# Editing a minibinder against a Mobiluncus mulieris protein

The target is a dinitrogenase iron-molybdenum cofactor biosynthesis domain-containing protein from Mobiluncus mulieris, possibly just one domain of it. The site spans a helix, neighboring strands and loops, mixing nonpolar and charged side chains.

Target sequence: MIIQVFAVPAVASWFDGFMRGWLKSAPHDILTMQTIAVPGSVAVPGVPVLPPRHLKLDSGAEQVVVFTPEITGEPGVGDLTSLVVSKVWRHGIQPVVALAMDTPLSRRQLAESGLSGVYLLAEQPNRSLEDWGKILGQTWHHD

Starting binder, 89 residues: NRKRRIIRKLIRKMRKALRRARRNGVDPDKIRSLIKVMRLILRVIRRAIRKGESIDDVKQRIREKLNALKNYVRYRFDIDVDLDINFDD

All structures and outcomes here are computed predictions, not measurements.

Initially, the binder's second helix lies against target M1, I2, H28 and I30. Its third helix runs from target K56 and D58, across I30 and T32, to the helix carrying D16, M19, R20 and L23. Each round edits the baseline, meaning the best design so far.

## Round 1: Y72->Q/Y75->V

With both third-helix tyrosines replaced, the binder is predicted to bind more tightly. Q72 keeps the contact with target L23 but moves its backbone hydrogen bond from target P27 to D29. V75 still rests against target D16, M19 and R20, without tyrosine's hydrogen bond to D16. Smaller side chains may seat the helix better, though neither edit can be credited separately. Both enter the baseline.

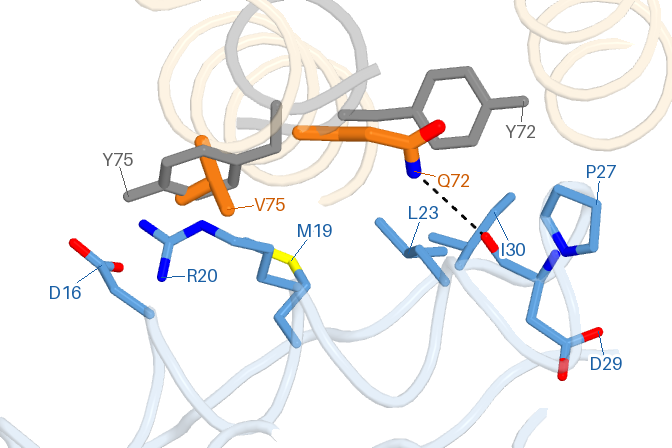
Y72->Q/Y75->V near target D16, M19, R20, L23, P27 and D29, with old side chains gray, new ones orange and target residues blue. Only one of the repeated predictions is pictured each time, with dashes for its possible hydrogen bonds; a bond that most other predictions lack is treated as absent in the text.

## Round 2: R61->Q

Predicted affinity is higher with glutamine at this third-helix position, and the edit is kept. Arginine formed a salt bridge with target D58 and a hydrogen bond to S59; glutamine retains only the hydrogen bond. The contacts don't explain the gain, but this salt bridge appears dispensable.

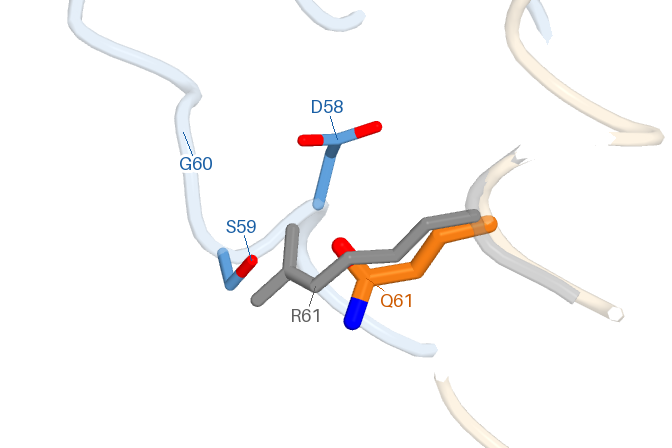
R61->Q beside target D58, S59 and G60.

## Round 3: L40->Q

This second-helix edit lowers predicted affinity, so leucine stays. L40 lay against target M1 and I30. Glutamine still reaches I30 and hydrogen-bonds to the M1 backbone, but that probably fails to repay the cost of putting an amide in a nonpolar patch.

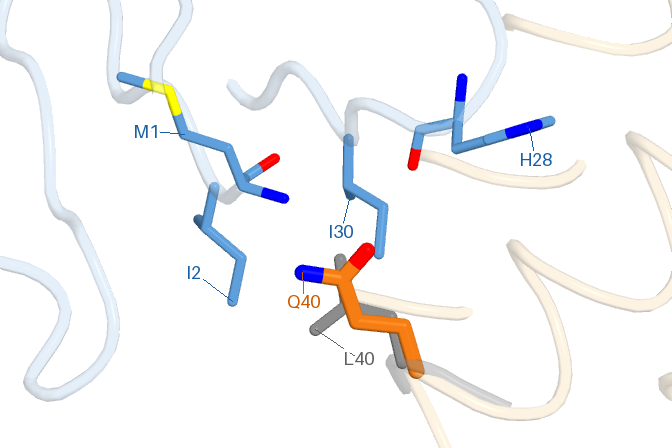
L40->Q among target M1, I2, H28 and I30.

## Round 4: R74->Y

The variant is predicted to bind much more weakly and is dropped. R74, on the third helix, forms a salt bridge with target D16, whereas tyrosine finds no lasting partner. Losing the positive charge opposite that carboxylate is a likely contributor.

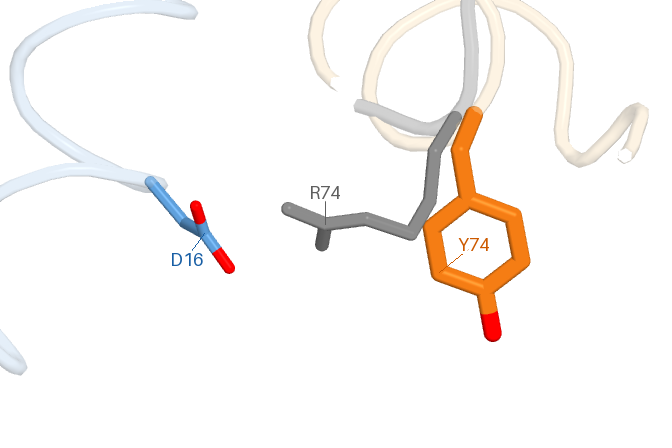
R74->Y near target D16.

## Round 5: V37->L

Predicted affinity falls, and the baseline keeps valine. Either residue touches target H28 and I30 from the second helix. With leucine, binder Q72 and R76 gain contacts, but S33 loses its hydrogen bond to the target P27 backbone and R74 loses its salt bridge. The extra bulk may shift the binder.

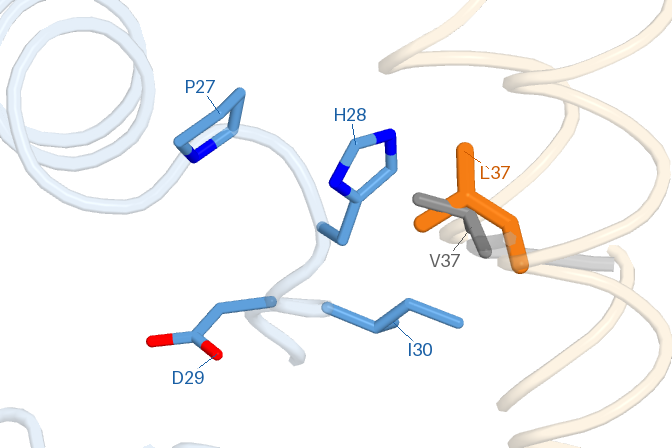
V37->L beside target H28 and I30.

## Round 6: I41->T

Threonine here is predicted to weaken binding and is not kept. I41 sits against target I30 from the second helix, while the shorter, more polar threonine only grazes it. That suggests I30 needs a nonpolar partner with enough reach.

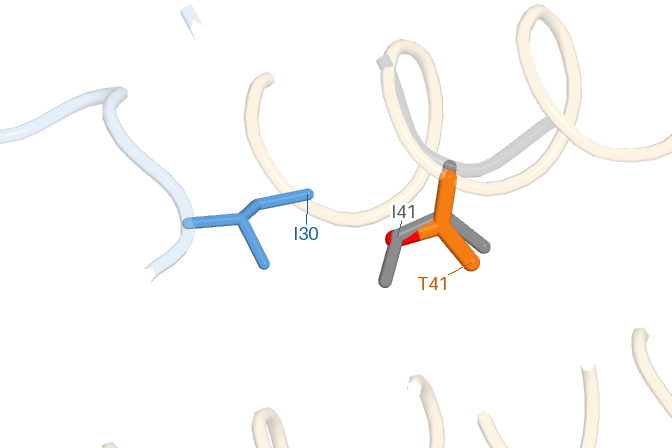
I41->T next to target I30.

## Round 7: E53->M/R76->S

Together these give a much lower predicted affinity, and both are discarded. Binder loop position 53 only brushes target S59 with either residue. On the third helix, R76 touched target L23 and hydrogen-bonded to the P27 backbone; serine loses the bond and hardly reaches L23. The contacts point toward position 76, but the pair leaves that unproven.

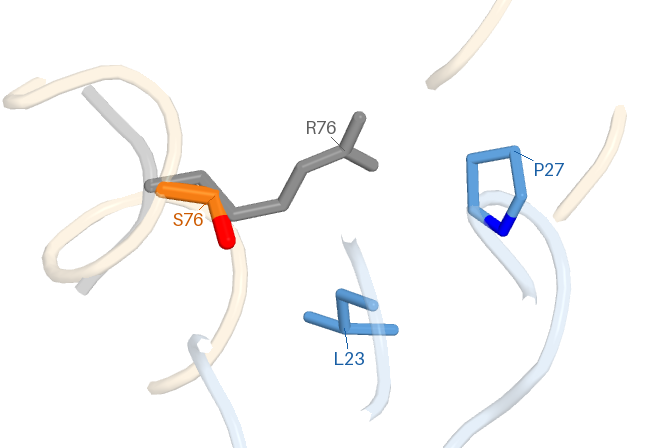
R76->S near target L23 and P27.

## Round 8: V75->N

The binder is predicted to bind more weakly, so V75 remains. Valine covered target D16, M19 and R20, while asparagine touches only M19, and the neighboring R74 salt bridge disappears. A compact nonpolar group seems to fit this helix face better than an amide.

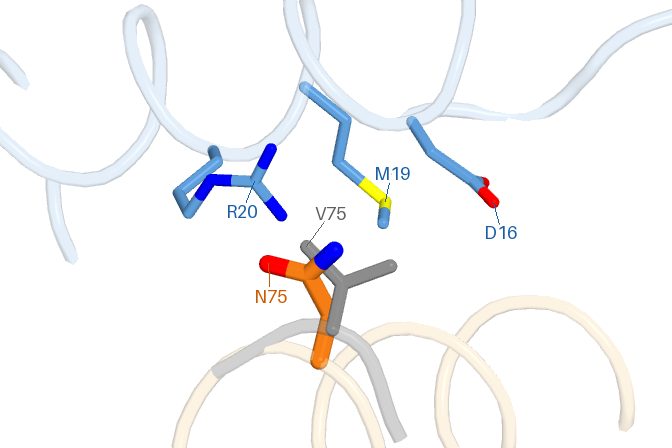
V75->N against target D16, M19 and R20.

## Round 9: L40->M/V75->E

Predicted affinity is lower for this pair, which is set aside. Methionine keeps leucine's contacts with target M1 and I30 and adds I2. Glutamate stays against target M19 and R20 but leaves D16, and binder R74 again loses its salt bridge. Repulsion between E75 and D16 is plausible, and methionine's own effect is unknown.

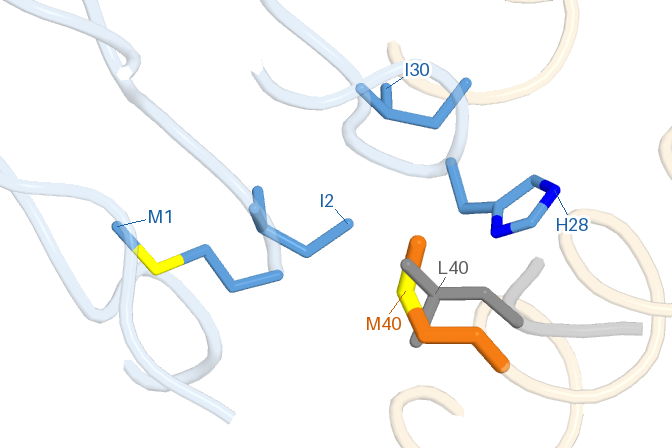
L40->M among target M1, I2, H28 and I30.

## Round 10: L40->R/R76->L

This combination is predicted to bind more weakly, leaving the baseline unchanged. R40 keeps target I30 but loses M1, and binder I41 also comes away from I30. L76 still touches target L23 but has no side-chain donor for the P27 backbone. Charge in the nonpolar patch, the missing hydrogen bond, or both could be responsible.

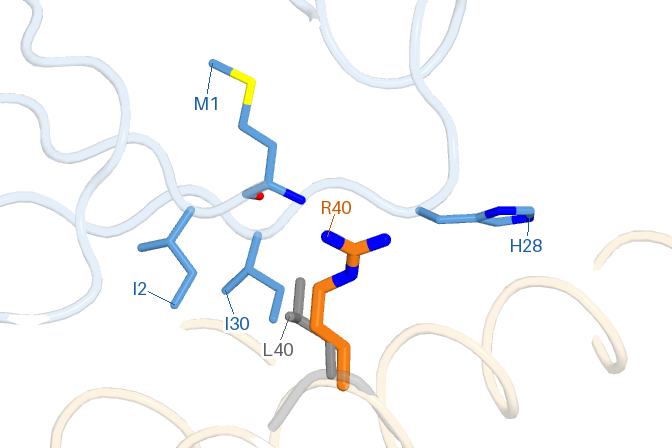
L40->R near target M1, I2, H28 and I30.

## Round 11: V75->R

Arginine lowers predicted affinity and is not carried forward. It touches target M19 and forms a salt bridge with D16, but gives up valine's contact with R20, while binder R74 loses its own bridge to D16. The new charge apparently just takes over its neighbor's partner, at the expense of packing.

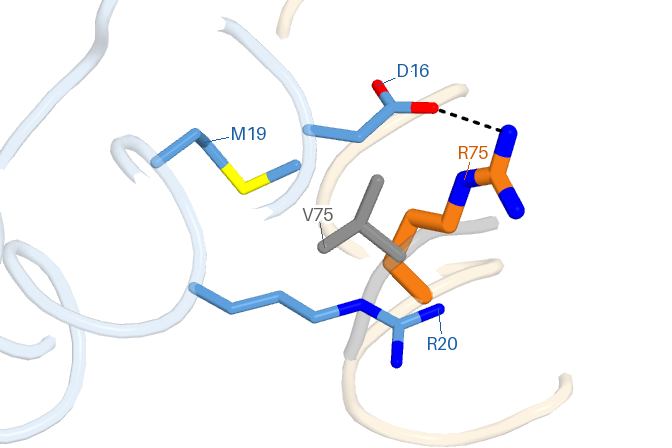
V75->R beside target D16, M19 and R20.

## Round 12: R74->F

Predicted affinity drops sharply, and arginine stays. Phenylalanine cannot reproduce the salt bridge to target D16, but the variant's placement is too uncertain to read new contacts. Both aromatic replacements cost more than other edits that disrupt this bridge, so its loss may be only part of the reason.

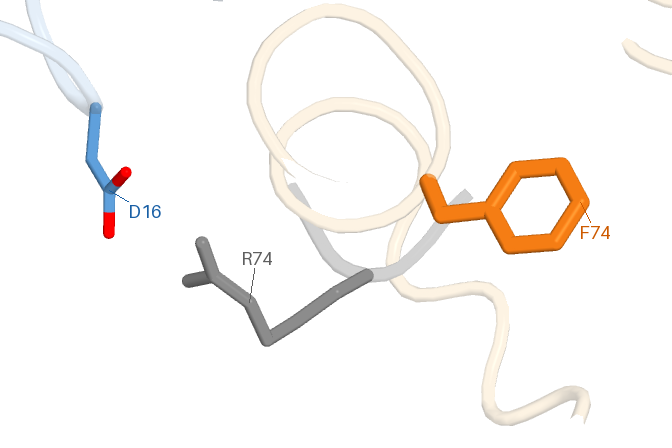
R74->F near target D16, with the variant laid onto the earlier design's pose.

## Round 13: K65->Y

With tyrosine at this third-helix position, the binder is predicted to bind more tightly. Lysine offered a salt bridge to target D58. Tyrosine hydrogen-bonds to D58 instead and lies against I2, T32 and D58, probably covering the strand surface while still satisfying the carboxylate. Binder Q61 also gains a hydrogen bond to D58, and E53 one to target S59. Y65 joins the baseline.

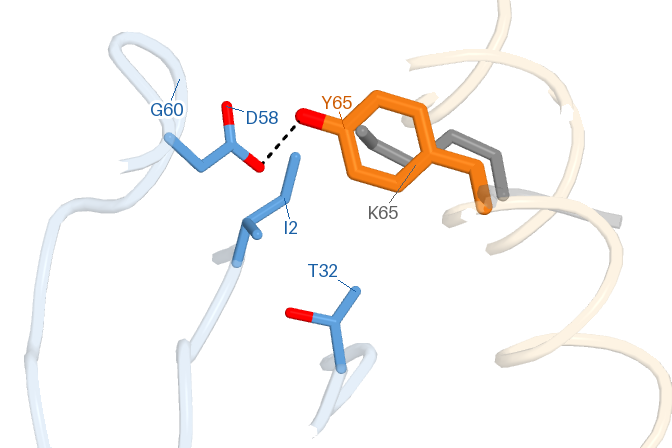
K65->Y among target I2, T32, D58 and G60.

## Round 14: K51->R

Predicted affinity is essentially unchanged, so lysine is retained. K51, on the second helix, had no persistent contact, while arginine hydrogen-bonds to target S59. A bond at this edge of the site may gain little over bonding to water.

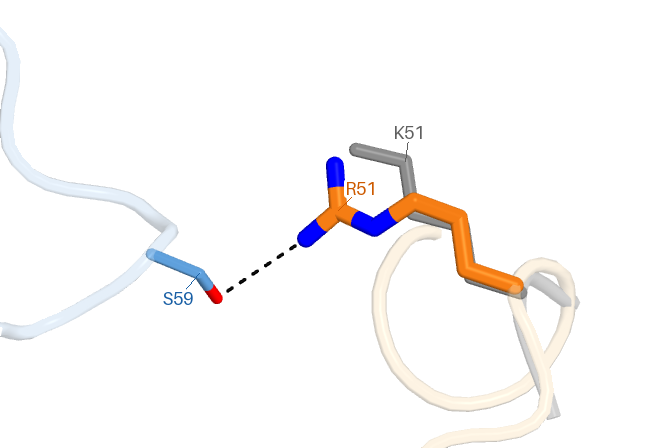
K51->R near target S59.

## Round 15: S33->L

The variant is predicted to bind about as tightly as the baseline and is not adopted. Serine, on the second helix, hydrogen-bonded to target H28 and the P27 backbone; leucine merely skims both. Those bonds look expendable, perhaps offset by binder Q72's new contacts with target M19 and the L31 backbone.

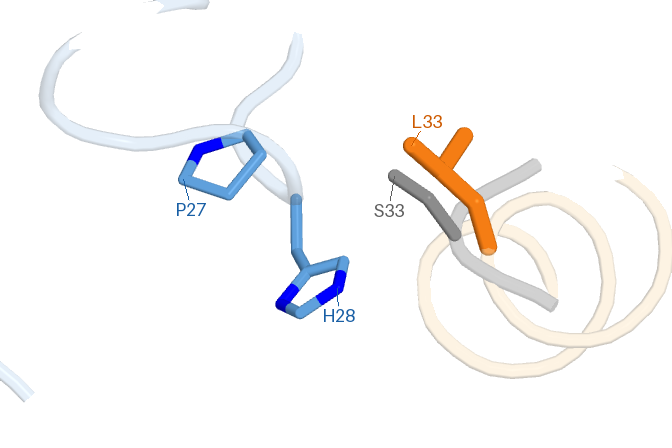
S33->L beside target P27 and H28.

## Round 16: S33->L/L40->Q

Predicted affinity is lower, and neither edit is kept. L33 now rests against target P27 and H28 in place of serine's hydrogen bonds. In this baseline L40 touches target M1 and I2, whereas Q40 touches I2 and I30. Since S33->L alone was neutral, glutamine is the likelier cause.

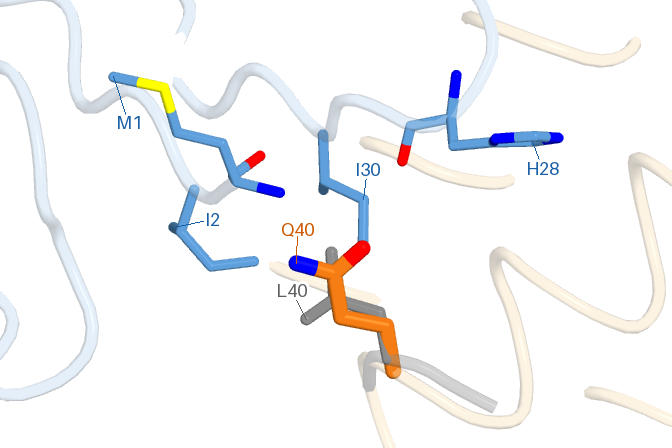
L40->Q in the S33->L variant, near target M1, I2, H28 and I30.

## Round 17: R2->K/L40->Q

This pair is predicted to bind far more weakly and is dropped. Binder position 2, on the first helix, stays clear of the target with either residue. Q40 again trades target M1 for I30, while binder S33 loses its bond to target P27 and K36 leaves H28. The second helix seems to sit less well.

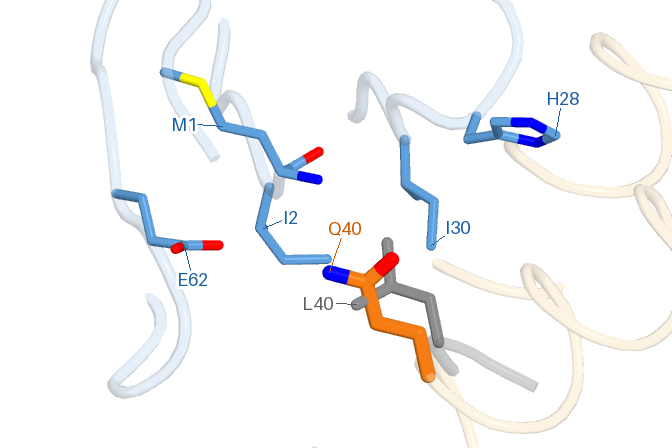
L40->Q in the R2->K variant, near target M1, I2, H28 and I30.

## Round 18: L40->Q

On the Y65 baseline, this edit alone gives a much lower predicted affinity, so L40 stays. Glutamine touches target M1, I2 and I30 and hydrogen-bonds to the M1 backbone, yet binder A68 loses target I30 and T32. Extra contacts apparently cannot make up for a polar group here. The edit could account for round 17 without R2->K; why round 16 was milder is unclear.

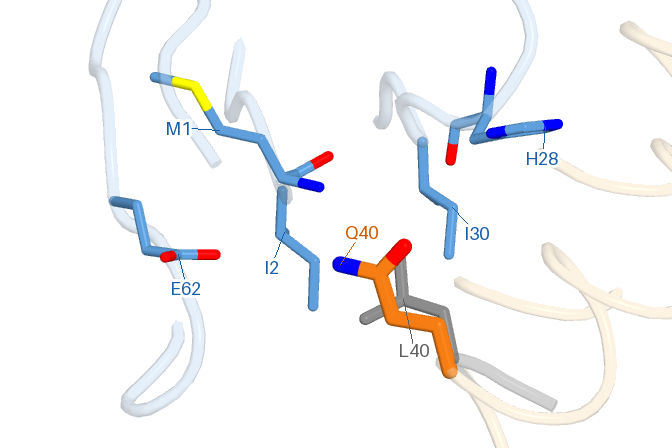
L40->Q among target M1, I2, H28 and I30.

## What this target wants

The best design comes from round 13 and carries R61->Q/K65->Y/Y72->Q/Y75->V. It is predicted to bind far more tightly than the start, with a confidently modelled interface.

Final sequence: NRKRRIIRKLIRKMRKALRRARRNGVDPDKIRSLIKVMRLILRVIRRAIRKGESIDDVKQQIREYLNALKNQVRVRFDIDVDLDINFDD

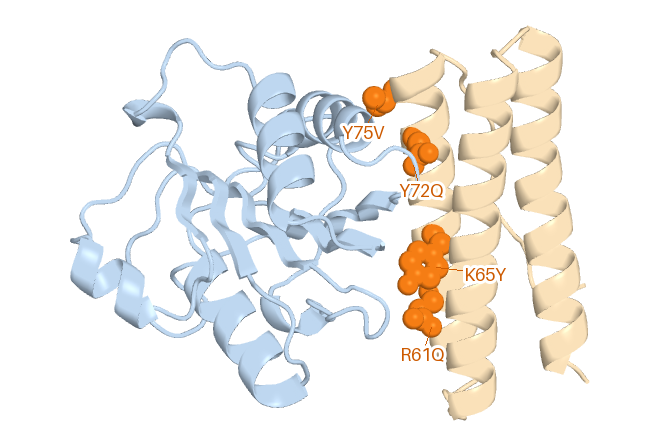
The final complex, with the target pale blue, the binder pale orange and side chains that differ from the start as orange spheres.

Around target M1, I2 and I30, the predictions favor well-fitted nonpolar side chains: binder V37, L40, I41, V44 and A68. Avoid polar residues at 40 and 41, and extra bulk at 37.

At target D58, they favor neutral hydrogen-bonding partners over the original salt bridges: binder Q61, and Y65, which also covers target I2 and T32.

Along the target helix, they favor binder R74 opposite D16, with compact V75 against D16, M19 and R20. Avoid aromatics at 74 and asparagine or arginine at 75; glutamate there is also suspect. Binder Q72 and R76 each combine contact with target L23 and a hydrogen bond to the following loop's backbone, though both were changed only in pairs.

Binder positions 33 and 51 look more tolerant, with little predicted change from losing or adding hydrogen bonds there.